# Antibody Fv mutants against a TfoX N-terminal domain-containing protein

Target sequence: MAYDEGLAARLRALLAGRSVTEKRMFGGYAFLLDGHLTVAASGRGGLLVRVAADRSAELLERPRTARMVMGGREMAGWLWVTGEPDVDDLDGPELAGWVAEAVAVVETLPPKRVRSKPVRSERRAAGTSPPGRRRG

Starting Fv: VH: QVQLVQSGAEVKKPGASVKVSCKASGYDFEYYAINWMRQAPGQGLEWMGWIIVVGGKAKYADKFQGRVTFTLDTSISTAYMELSRLRSDDTAVYYCARRHLLRTEFYYWGQGTLVTVSS VL: DVVMTQSPLSLPVTLGQPASISCRSSQSLLGSDGSNDLHWYLQKPGQSPQLLIYKVSNRASGVPDRFSGSGSGTDFTLKISRVEAEDVGVYYCMQYLQLPITFGQGTKLEIK

Predicted structure:
Amino acid sequence: MAYDEGLAARLRALLAGRSVTEKRMFGGYAFLLDGHLTVAASGRGGLLVRVAADRSAELLERPRTARMVMGGREMAGWLWVTGEPDVDDLDGPELAGWVAEAVAVVETLPPKRVRSKPVRSERRAAGTSPPGRRRG
Amino acid sequence: QVQLVQSGAEVKKPGASVKVSCKASGYDFEYYAINWMRQAPGQGLEWMGWIIVVGGKAKYADKFQGRVTFTLDTSISTAYMELSRLRSDDTAVYYCARRHLLRTEFYYWGQGTLVTVSS
Amino acid sequence: DVVMTQSPLSLPVTLGQPASISCRSSQSLLGSDGSNDLHWYLQKPGQSPQLLIYKVSNRASGVPDRFSGSGSGTDFTLKISRVEAEDVGVYYCMQYLQLPITFGQGTKLEIK
Repeated sequence: MAYDEGLAARLRALLAGRSVTEKRMFGGYAFLLDGHLTVAASGRGGLLVRVAADRSAELLERPRTARMVMGGREMAGWLWVTGEPDVDDLDGPELAGWVAEAVAVVETLPPKRVRSKPVRSERRAAGTSPPGRRRG
Repeated sequence: QVQLVQSGAEVKKPGASVKVSCKASGYDFEYYAINWMRQAPGQGLEWMGWIIVVGGKAKYADKFQGRVTFTLDTSISTAYMELSRLRSDDTAVYYCARRHLLRTEFYYWGQGTLVTVSS
Repeated sequence: DVVMTQSPLSLPVTLGQPASISCRSSQSLLGSDGSNDLHWYLQKPGQSPQLLIYKVSNRASGVPDRFSGSGSGTDFTLKISRVEAEDVGVYYCMQYLQLPITFGQGTKLEIK
């Protein structure tokens, strides 16, 4: 596995009251709220968390918190929070607080544009199977 | 115990503004949004928007955009809703409700504030 | 906007008999996680709304087990197995799958 499955399970539990999409991203396992990347369990360990740009300086004062770096570049609006070896406490207010910071940002973002209806695949001549269903 | 206590009833003339307060007490965790709803006499519930306590950012239903403003005073755990250029059809009971950011349901509601707009 | 349509709008019920309230949405409320973002509230006379059921079928704390919710997609139902006098009021369904948050018109439950 290329990600911390234990952290992913904790994130899933915290987000159980929200409707999120899960997918492999950032070399790890990401959670998307309304199509927006929100949090992820990093493949390098630790939590990847979206934060408001104007809150980054304050949040970086917290222990084991750094700017997210991907491909040698800092990712604006993203922090990397590490523990030894991961974020320690599923029931602790620290993890829940980070997830809430991310939700607070994502809920202020413009809705992601989604196609207004399923795109009908080009239909073949009679006798062919329909194209596979799009997964969203 | 979590409670949301709203300011008292108001009588206003058309064209005026009203500011309703919603004071929260009894909570130890601050990751919430305050939602505002209204209910005209004999009518159903209508969502007006929300304000997220962390960061103080608000979102308004399109119908109220430009006339409503949500603000916070976090030092006294209080949210405010101000509605301007009042019309007679703004007569309603106004409710605040607290939503935890990790949830979508409204468990805690204020008692409501009647705003009457009449000539 | 997601339009929420309740039926019936008026529901007189004999004490001790079952009641059923329908809520239909103009768009699916099915989230990407397979759950539906549909909640039920009761507003008793002279009171604020109170949460009854969240996420279709989960009873809020203190809600009696005679209340149950079901449905998926666009069709949802609130059932009361045996109506009691304290159940009088207006019932609302609500969705928060997408903004704006929208409510049904309300179903007024009365004892005959």

The site on this TfoX N-terminal domain-containing protein had two main parts. One was a helix face from target G97 to T108, where small alanines and valines lay among the acidic E101 and E107. Heavy Y31, W50, I52, K57, L101 and L102 rested against it, while heavy R99 formed a salt bridge and light Y96 a hydrogen bond with target E107. The other was the target loop from G17 to V20, held by CDR-H3 and the light chain. At the edge, heavy V54 touched target R55.

Residues are numbered sequentially along each chain, without an antibody numbering scheme. All structures here were modeled, so every effect on binding is a prediction, not a measurement.

## Heavy Y31→V/V54→R

This mutant was predicted to impair binding relative to the starting design. In CDR-H1, heavy Y31 had covered target G97, A100 and E101 and hydrogen-bonded to E101, while heavy V54 in CDR-H2 had leaned on target R55. The mutant could not be placed reliably. Valine lacks tyrosine's reach and hydroxyl, and the new arginine may have repelled target R55, so either mutation could have been responsible.

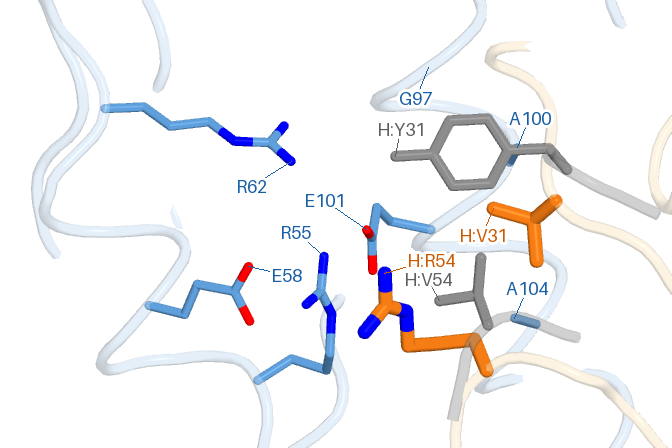
Heavy Y31→V/V54→R near target R55, G97, A100 and E101, with old side chains in gray, new ones in orange and target residues in blue. These views use one predicted model apiece and draw its polar contacts as dashes; the text goes by what most predictions agree on, which may be fewer bonds.

## Heavy T104→A

Predicted binding was reduced by heavy T104→A. This CDR-H3 threonine had rested against target R18, and the alanine mutant gave no dependable pose. Trimming the side chain probably removed support for the target loop.

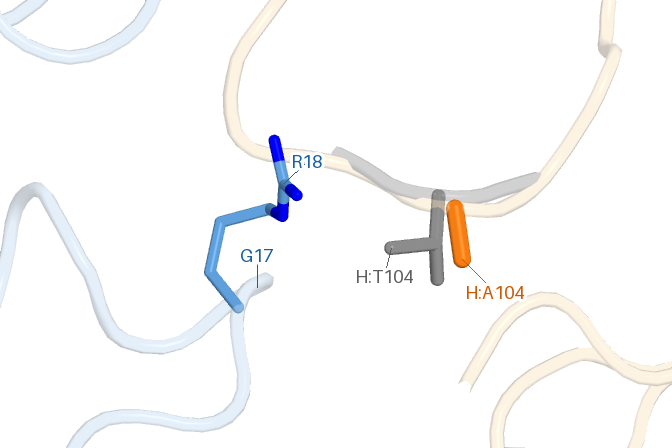
Heavy T104→A, laid onto the earlier pose beside target G17 and R18.

## Heavy L101→I/L102→I

Exchanging both CDR-H3 leucines for isoleucine was expected to hurt. Heavy L101 had linked the two parts of the site, with a backbone hydrogen bond to target R18 and packing against A100, V103 and A104. Heavy L102 had touched target V99. No convincing complex emerged for the mutant. Isoleucine is similarly hydrophobic but branches closer to the backbone, which suggests a problem of shape at one or both positions.

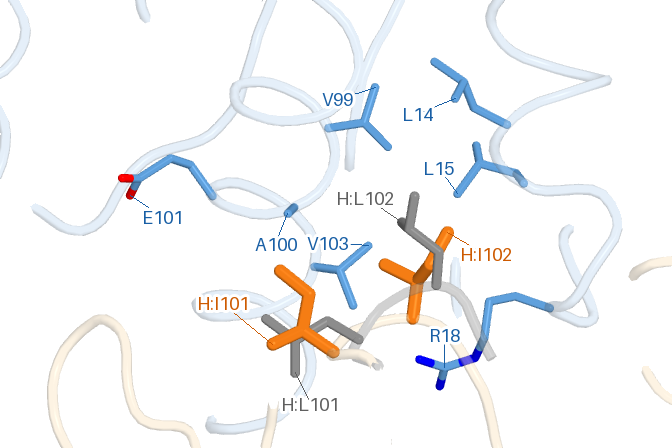
Heavy L101→I/L102→I, laid onto the earlier pose near target R18, V99, A100 and V103.

## Heavy G55→L

Heavy G55→L was predicted to improve binding greatly. The CDR-H2 glycine had made no consistent contact, whereas leucine reached target A104 and R55. A larger side chain presumably filled open space between the alanine and the arginine's hydrocarbon stem. Elsewhere, contact with target V103 passed from heavy L101 to L102, and light Y96 lost its hydrogen bond to target E107. This mutant replaced the start as the best design so far.

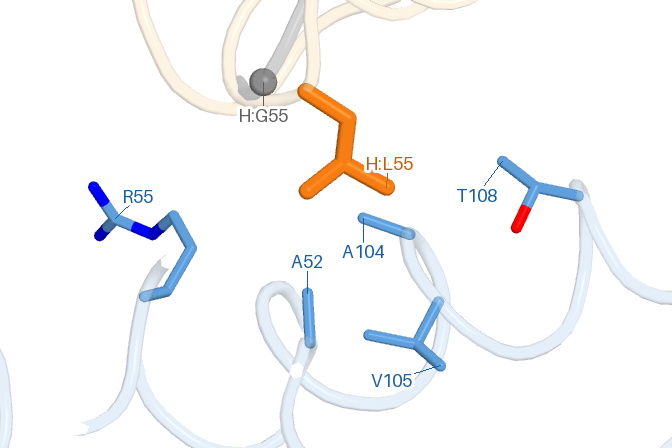
Heavy G55→L among target A52, R55, A104 and T108.

## Heavy E30→K/K57→Q

Together, these mutations were predicted to be advantageous, and both were carried forward. Heavy E30 in CDR-H1 had formed a salt bridge with target R55 while sitting near the like-charged E101. Lysine gave up both interactions and lay close to the positive target R55 and R62. In CDR-H2, heavy Q57 kept the contact that lysine had made with target T108. Relief of repulsion from E101 may have contributed, but the contacts did not readily explain the gain, and neither mutation was tried alone.

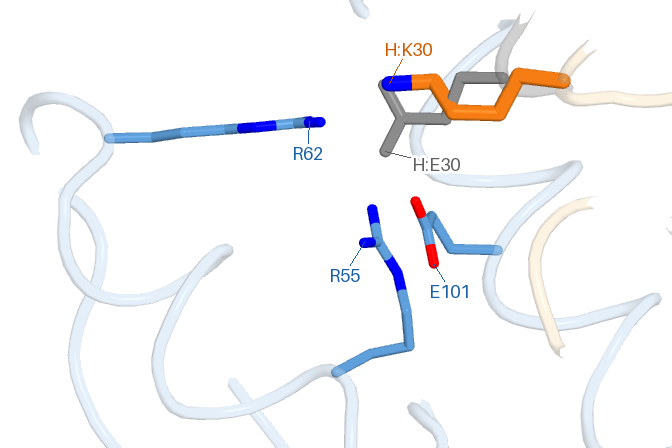
Heavy E30→K with target R55, R62 and E101.

## Heavy L55→H/R103→Q

Predicted binding was essentially unchanged by this pair, which was not kept. In a shifted pose, heavy H55 lost leucine's contact with target R55 but still lay against A104 and added a hydrogen bond to its backbone. Heavy R103 in CDR-H3 had packed against target G17, whereas glutamine only grazed G17 and R18. Heavy position 55 seemed to accept different side chains able to reach A104, although the two mutations could have offset each other.

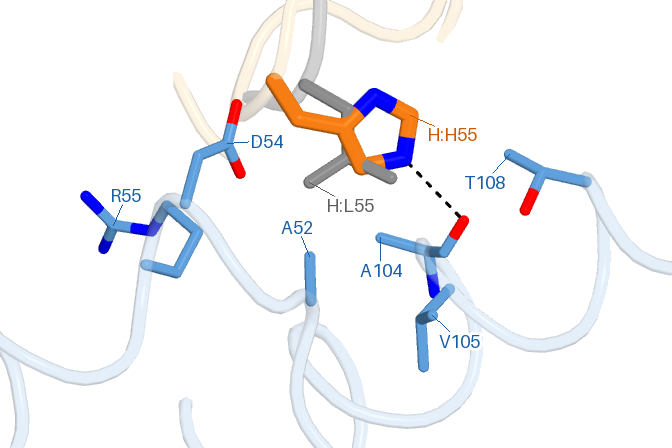
Heavy L55→H beside target R55, A104 and T108.

## Heavy L102→I/light S35→A

This mutant was expected to be a much weaker binder than the best design so far. Heavy L102 had occupied a hydrophobic patch of target L14, V99 and V103, while light S35 in CDR-L1 had only brushed target S19. The mutant's placement was uncertain. The leucine's closer packing made it the likelier cause, though this pair could not establish that.

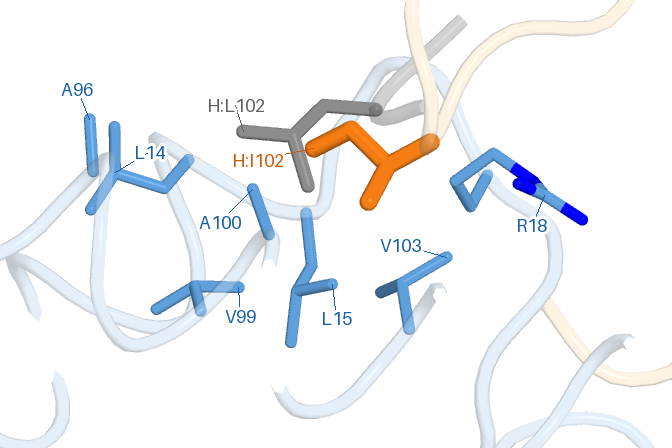
Heavy L102→I, laid onto the earlier pose against target L14, V99 and V103.

## Light L97→R

Light L97→R was predicted to be severely damaging. The CDR-L3 leucine had made glancing contact with target R133 and R135 in the arginine-rich tail. The mutant adopted a different pose, in which the new arginine had no stable partner. Repulsion from the positive tail is a plausible reason.

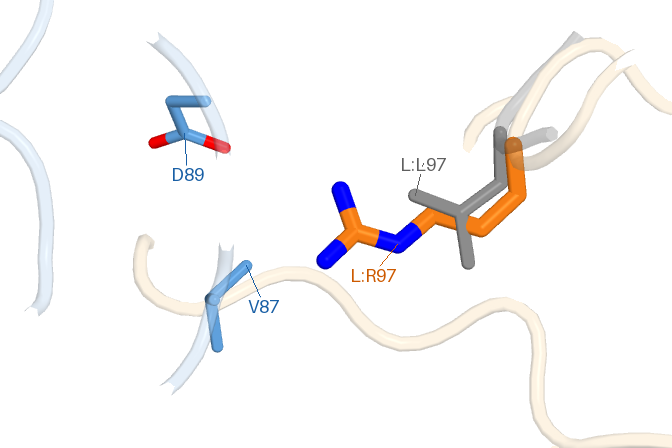
Light L97→R with target V87 and D89, the old binder laid onto the new pose.

## Light L97→V/L99→I

These CDR-L3 mutations were predicted to be tolerated, with no clear gain, and were not retained. Both leucines had only skimmed the target tail. Afterward, light V97 remained in faint contact with target R133, and light I99 brushed R135 and G136 in place of R133. Heavy K59 lost its hydrogen bond to the target E107 backbone and its contact with T108. Such loose packing at the tail apparently left room for other uncharged aliphatic side chains.

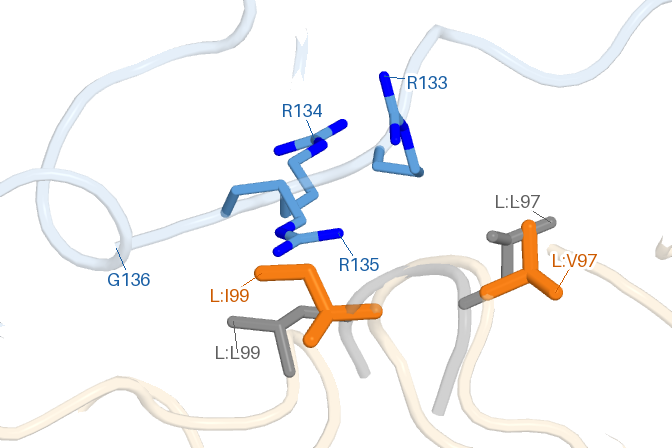
Light L97→V/L99→I beside target R133, R134, R135 and G136.

## Heavy K59→Y/light D37→Q

Predicted binding was sharply reduced in this mutant. Heavy K59 in CDR-H2 had hydrogen-bonded to the target E107 backbone and rested on T108, while light D37 in CDR-L1 had scarcely reached target R135. No reliable pose remained. The lysine had more to lose, but removing a negative charge near the tail could also have mattered.

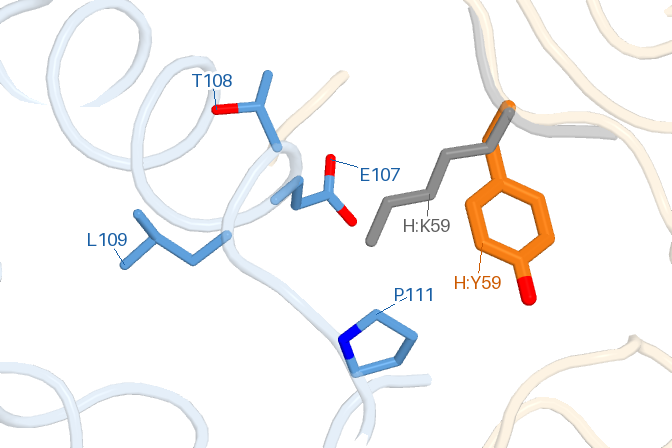
Heavy K59→Y, laid onto the earlier pose near target E107, T108 and L109.

## Heavy L101→Q

Heavy L101→Q was expected to hurt badly. The leucine had lain against target A104 while making a backbone hydrogen bond to R18, and the mutant could not be positioned with confidence. Glutamine could in principle keep that bond, so the likelier cost was placing a polar amide against a nonpolar stretch of helix.

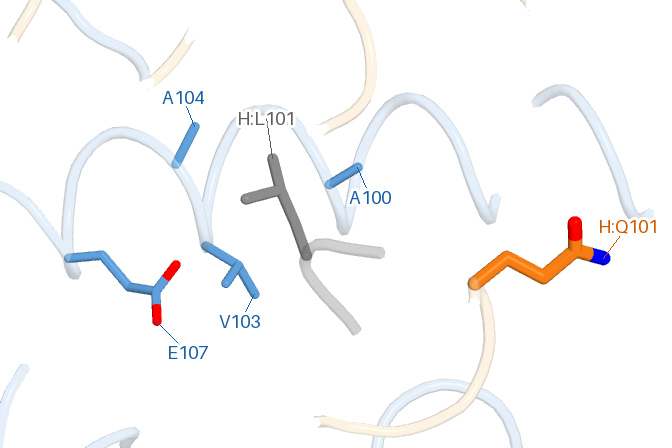
Heavy L101→Q, laid onto the earlier pose facing target A100, V103, A104 and E107.

## Heavy L102→I

On its own, heavy L102→I was predicted to impair binding severely. Leucine had fitted against target L14, V99 and V103. In the mutant's different pose, isoleucine instead met target L59, R62, G97 and W98, with a backbone hydrogen bond to R62. The original patch apparently suited leucine's shape, and hydrophobicity alone was not enough. This mutation could account for both earlier losses that included it, without showing that its partners were harmless.

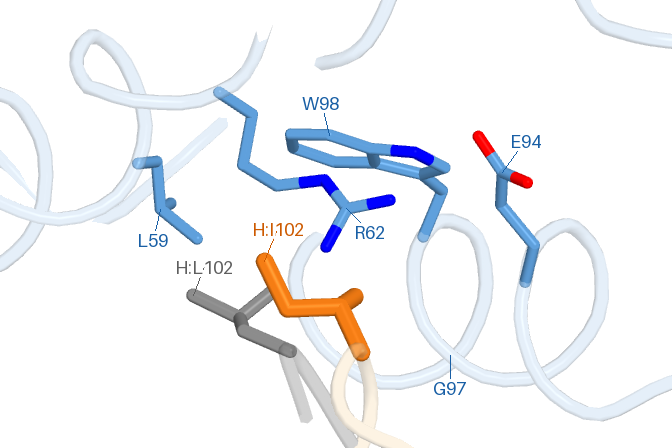
Heavy L102→I near target L59, R62, G97 and W98, the old binder laid onto the new pose.

## Heavy Y107→D

Heavy Y107→D was expected to help, and it joined the best design so far. Neither tyrosine nor aspartate at this CDR-H3 position made a lasting contact with the target, so the contacts did not explain the gain. Effects on loop conformation or overall charge are possible but speculative.

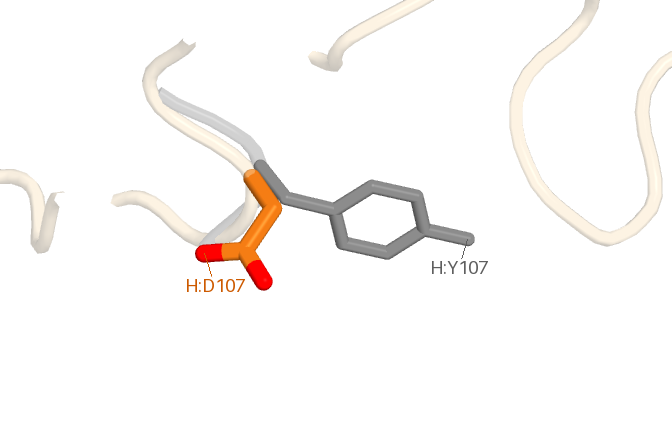
Heavy Y107→D, with no target residue close enough to be drawn.

## Heavy Y31→H/light D33→S

This pair was predicted to be highly damaging. Heavy Y31 had covered target G97, A100 and E101 and hydrogen-bonded to E101, while light D33 in CDR-L1 had both touched and hydrogen-bonded to target S19. The mutant yielded no trustworthy pose. Shorter side chains may have loosened the hold on helix and loop together, but their effects could not be separated.

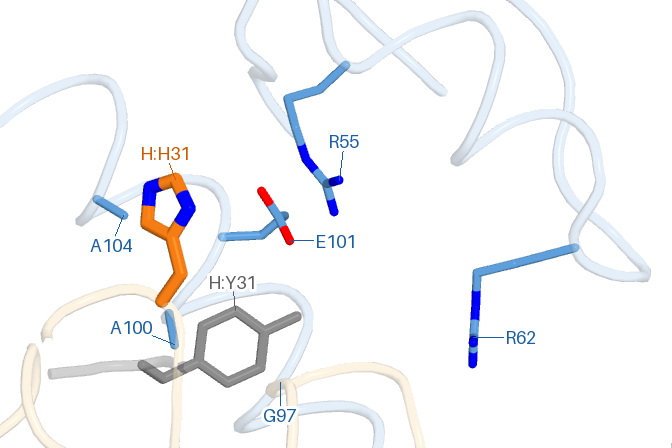
Heavy Y31→H beside target G97, A100 and E101.

## Heavy K59→Y

The single heavy K59→Y mutant was expected to be a far weaker binder. Lysine had donated a hydrogen bond to the target E107 backbone, and tyrosine gave no well-defined complex. The earlier loss therefore did not require light D37→Q. Because the light L97→V/L99→I mutant had lost this same bond at little predicted cost, tyrosine's bulk or the missing positive charge probably mattered beyond the bond itself.

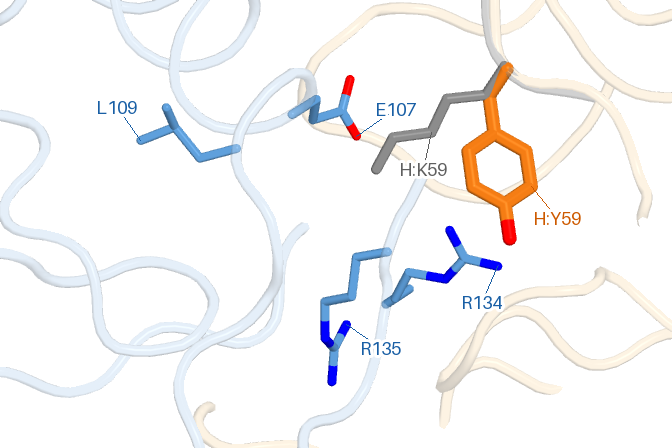
Heavy K59→Y, laid onto the earlier pose near target E107, L109, R134 and R135.

## Heavy E30→K/G55→L/K57→Q/Y107→D

The best design overall carried these four heavy-chain mutations and an unchanged light chain. It was expected to be a far stronger binder than the start, and its interface was modeled with confidence.

Final Fv: VH: QVQLVQSGAEVKKPGASVKVSCKASGYDFKYYAINWMRQAPGQGLEWMGWIIVVLGQAKYADKFQGRVTFTLDTSISTAYMELSRLRSDDTAVYYCARRHLLRTEFDYWGQGTLVTVSS VL: DVVMTQSPLSLPVTLGQPASISCRSSQSLLGSDGSNDLHWYLQKPGQSPQLLIYKVSNRASGVPDRFSGSGSGTDFTLKISRVEAEDVGVYYCMQYLQLPITFGQGTKLEIK

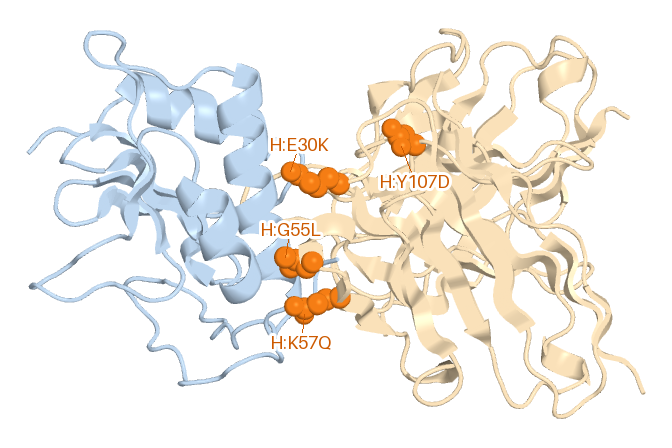
The whole final complex, with the target in pale blue, the binder in pale orange and side chains that differ from the start as orange spheres.

## What this target wants from a binder

The predictions favored closely fitted nonpolar side chains along the target helix: leucine at heavy 101 over A100 and A104, and leucine at heavy 102 against L14, V99 and V103. Heavy 55 benefited from a side chain large enough to reach target A104. Leucine there gave the largest predicted gain, and histidine was tolerated in a double mutant.

Around this core, the favored design kept heavy Y31 on target E101, heavy T104 on R18, light S32 and D33 on S19, and heavy K59, heavy R99 and light Y96 around E107. Of these, only heavy T104 and K59 were mutated alone. The predictions also favored heavy K30 with Q57, and heavy D107, for reasons that remained unclear.

They argued against isoleucine at heavy 102, polar glutamine at heavy 101, bulky tyrosine at heavy 59 and shortening heavy T104 to alanine. Near the target's basic tail, they allowed modest aliphatic changes at light 97 and 99 but strongly disfavored arginine at light 97.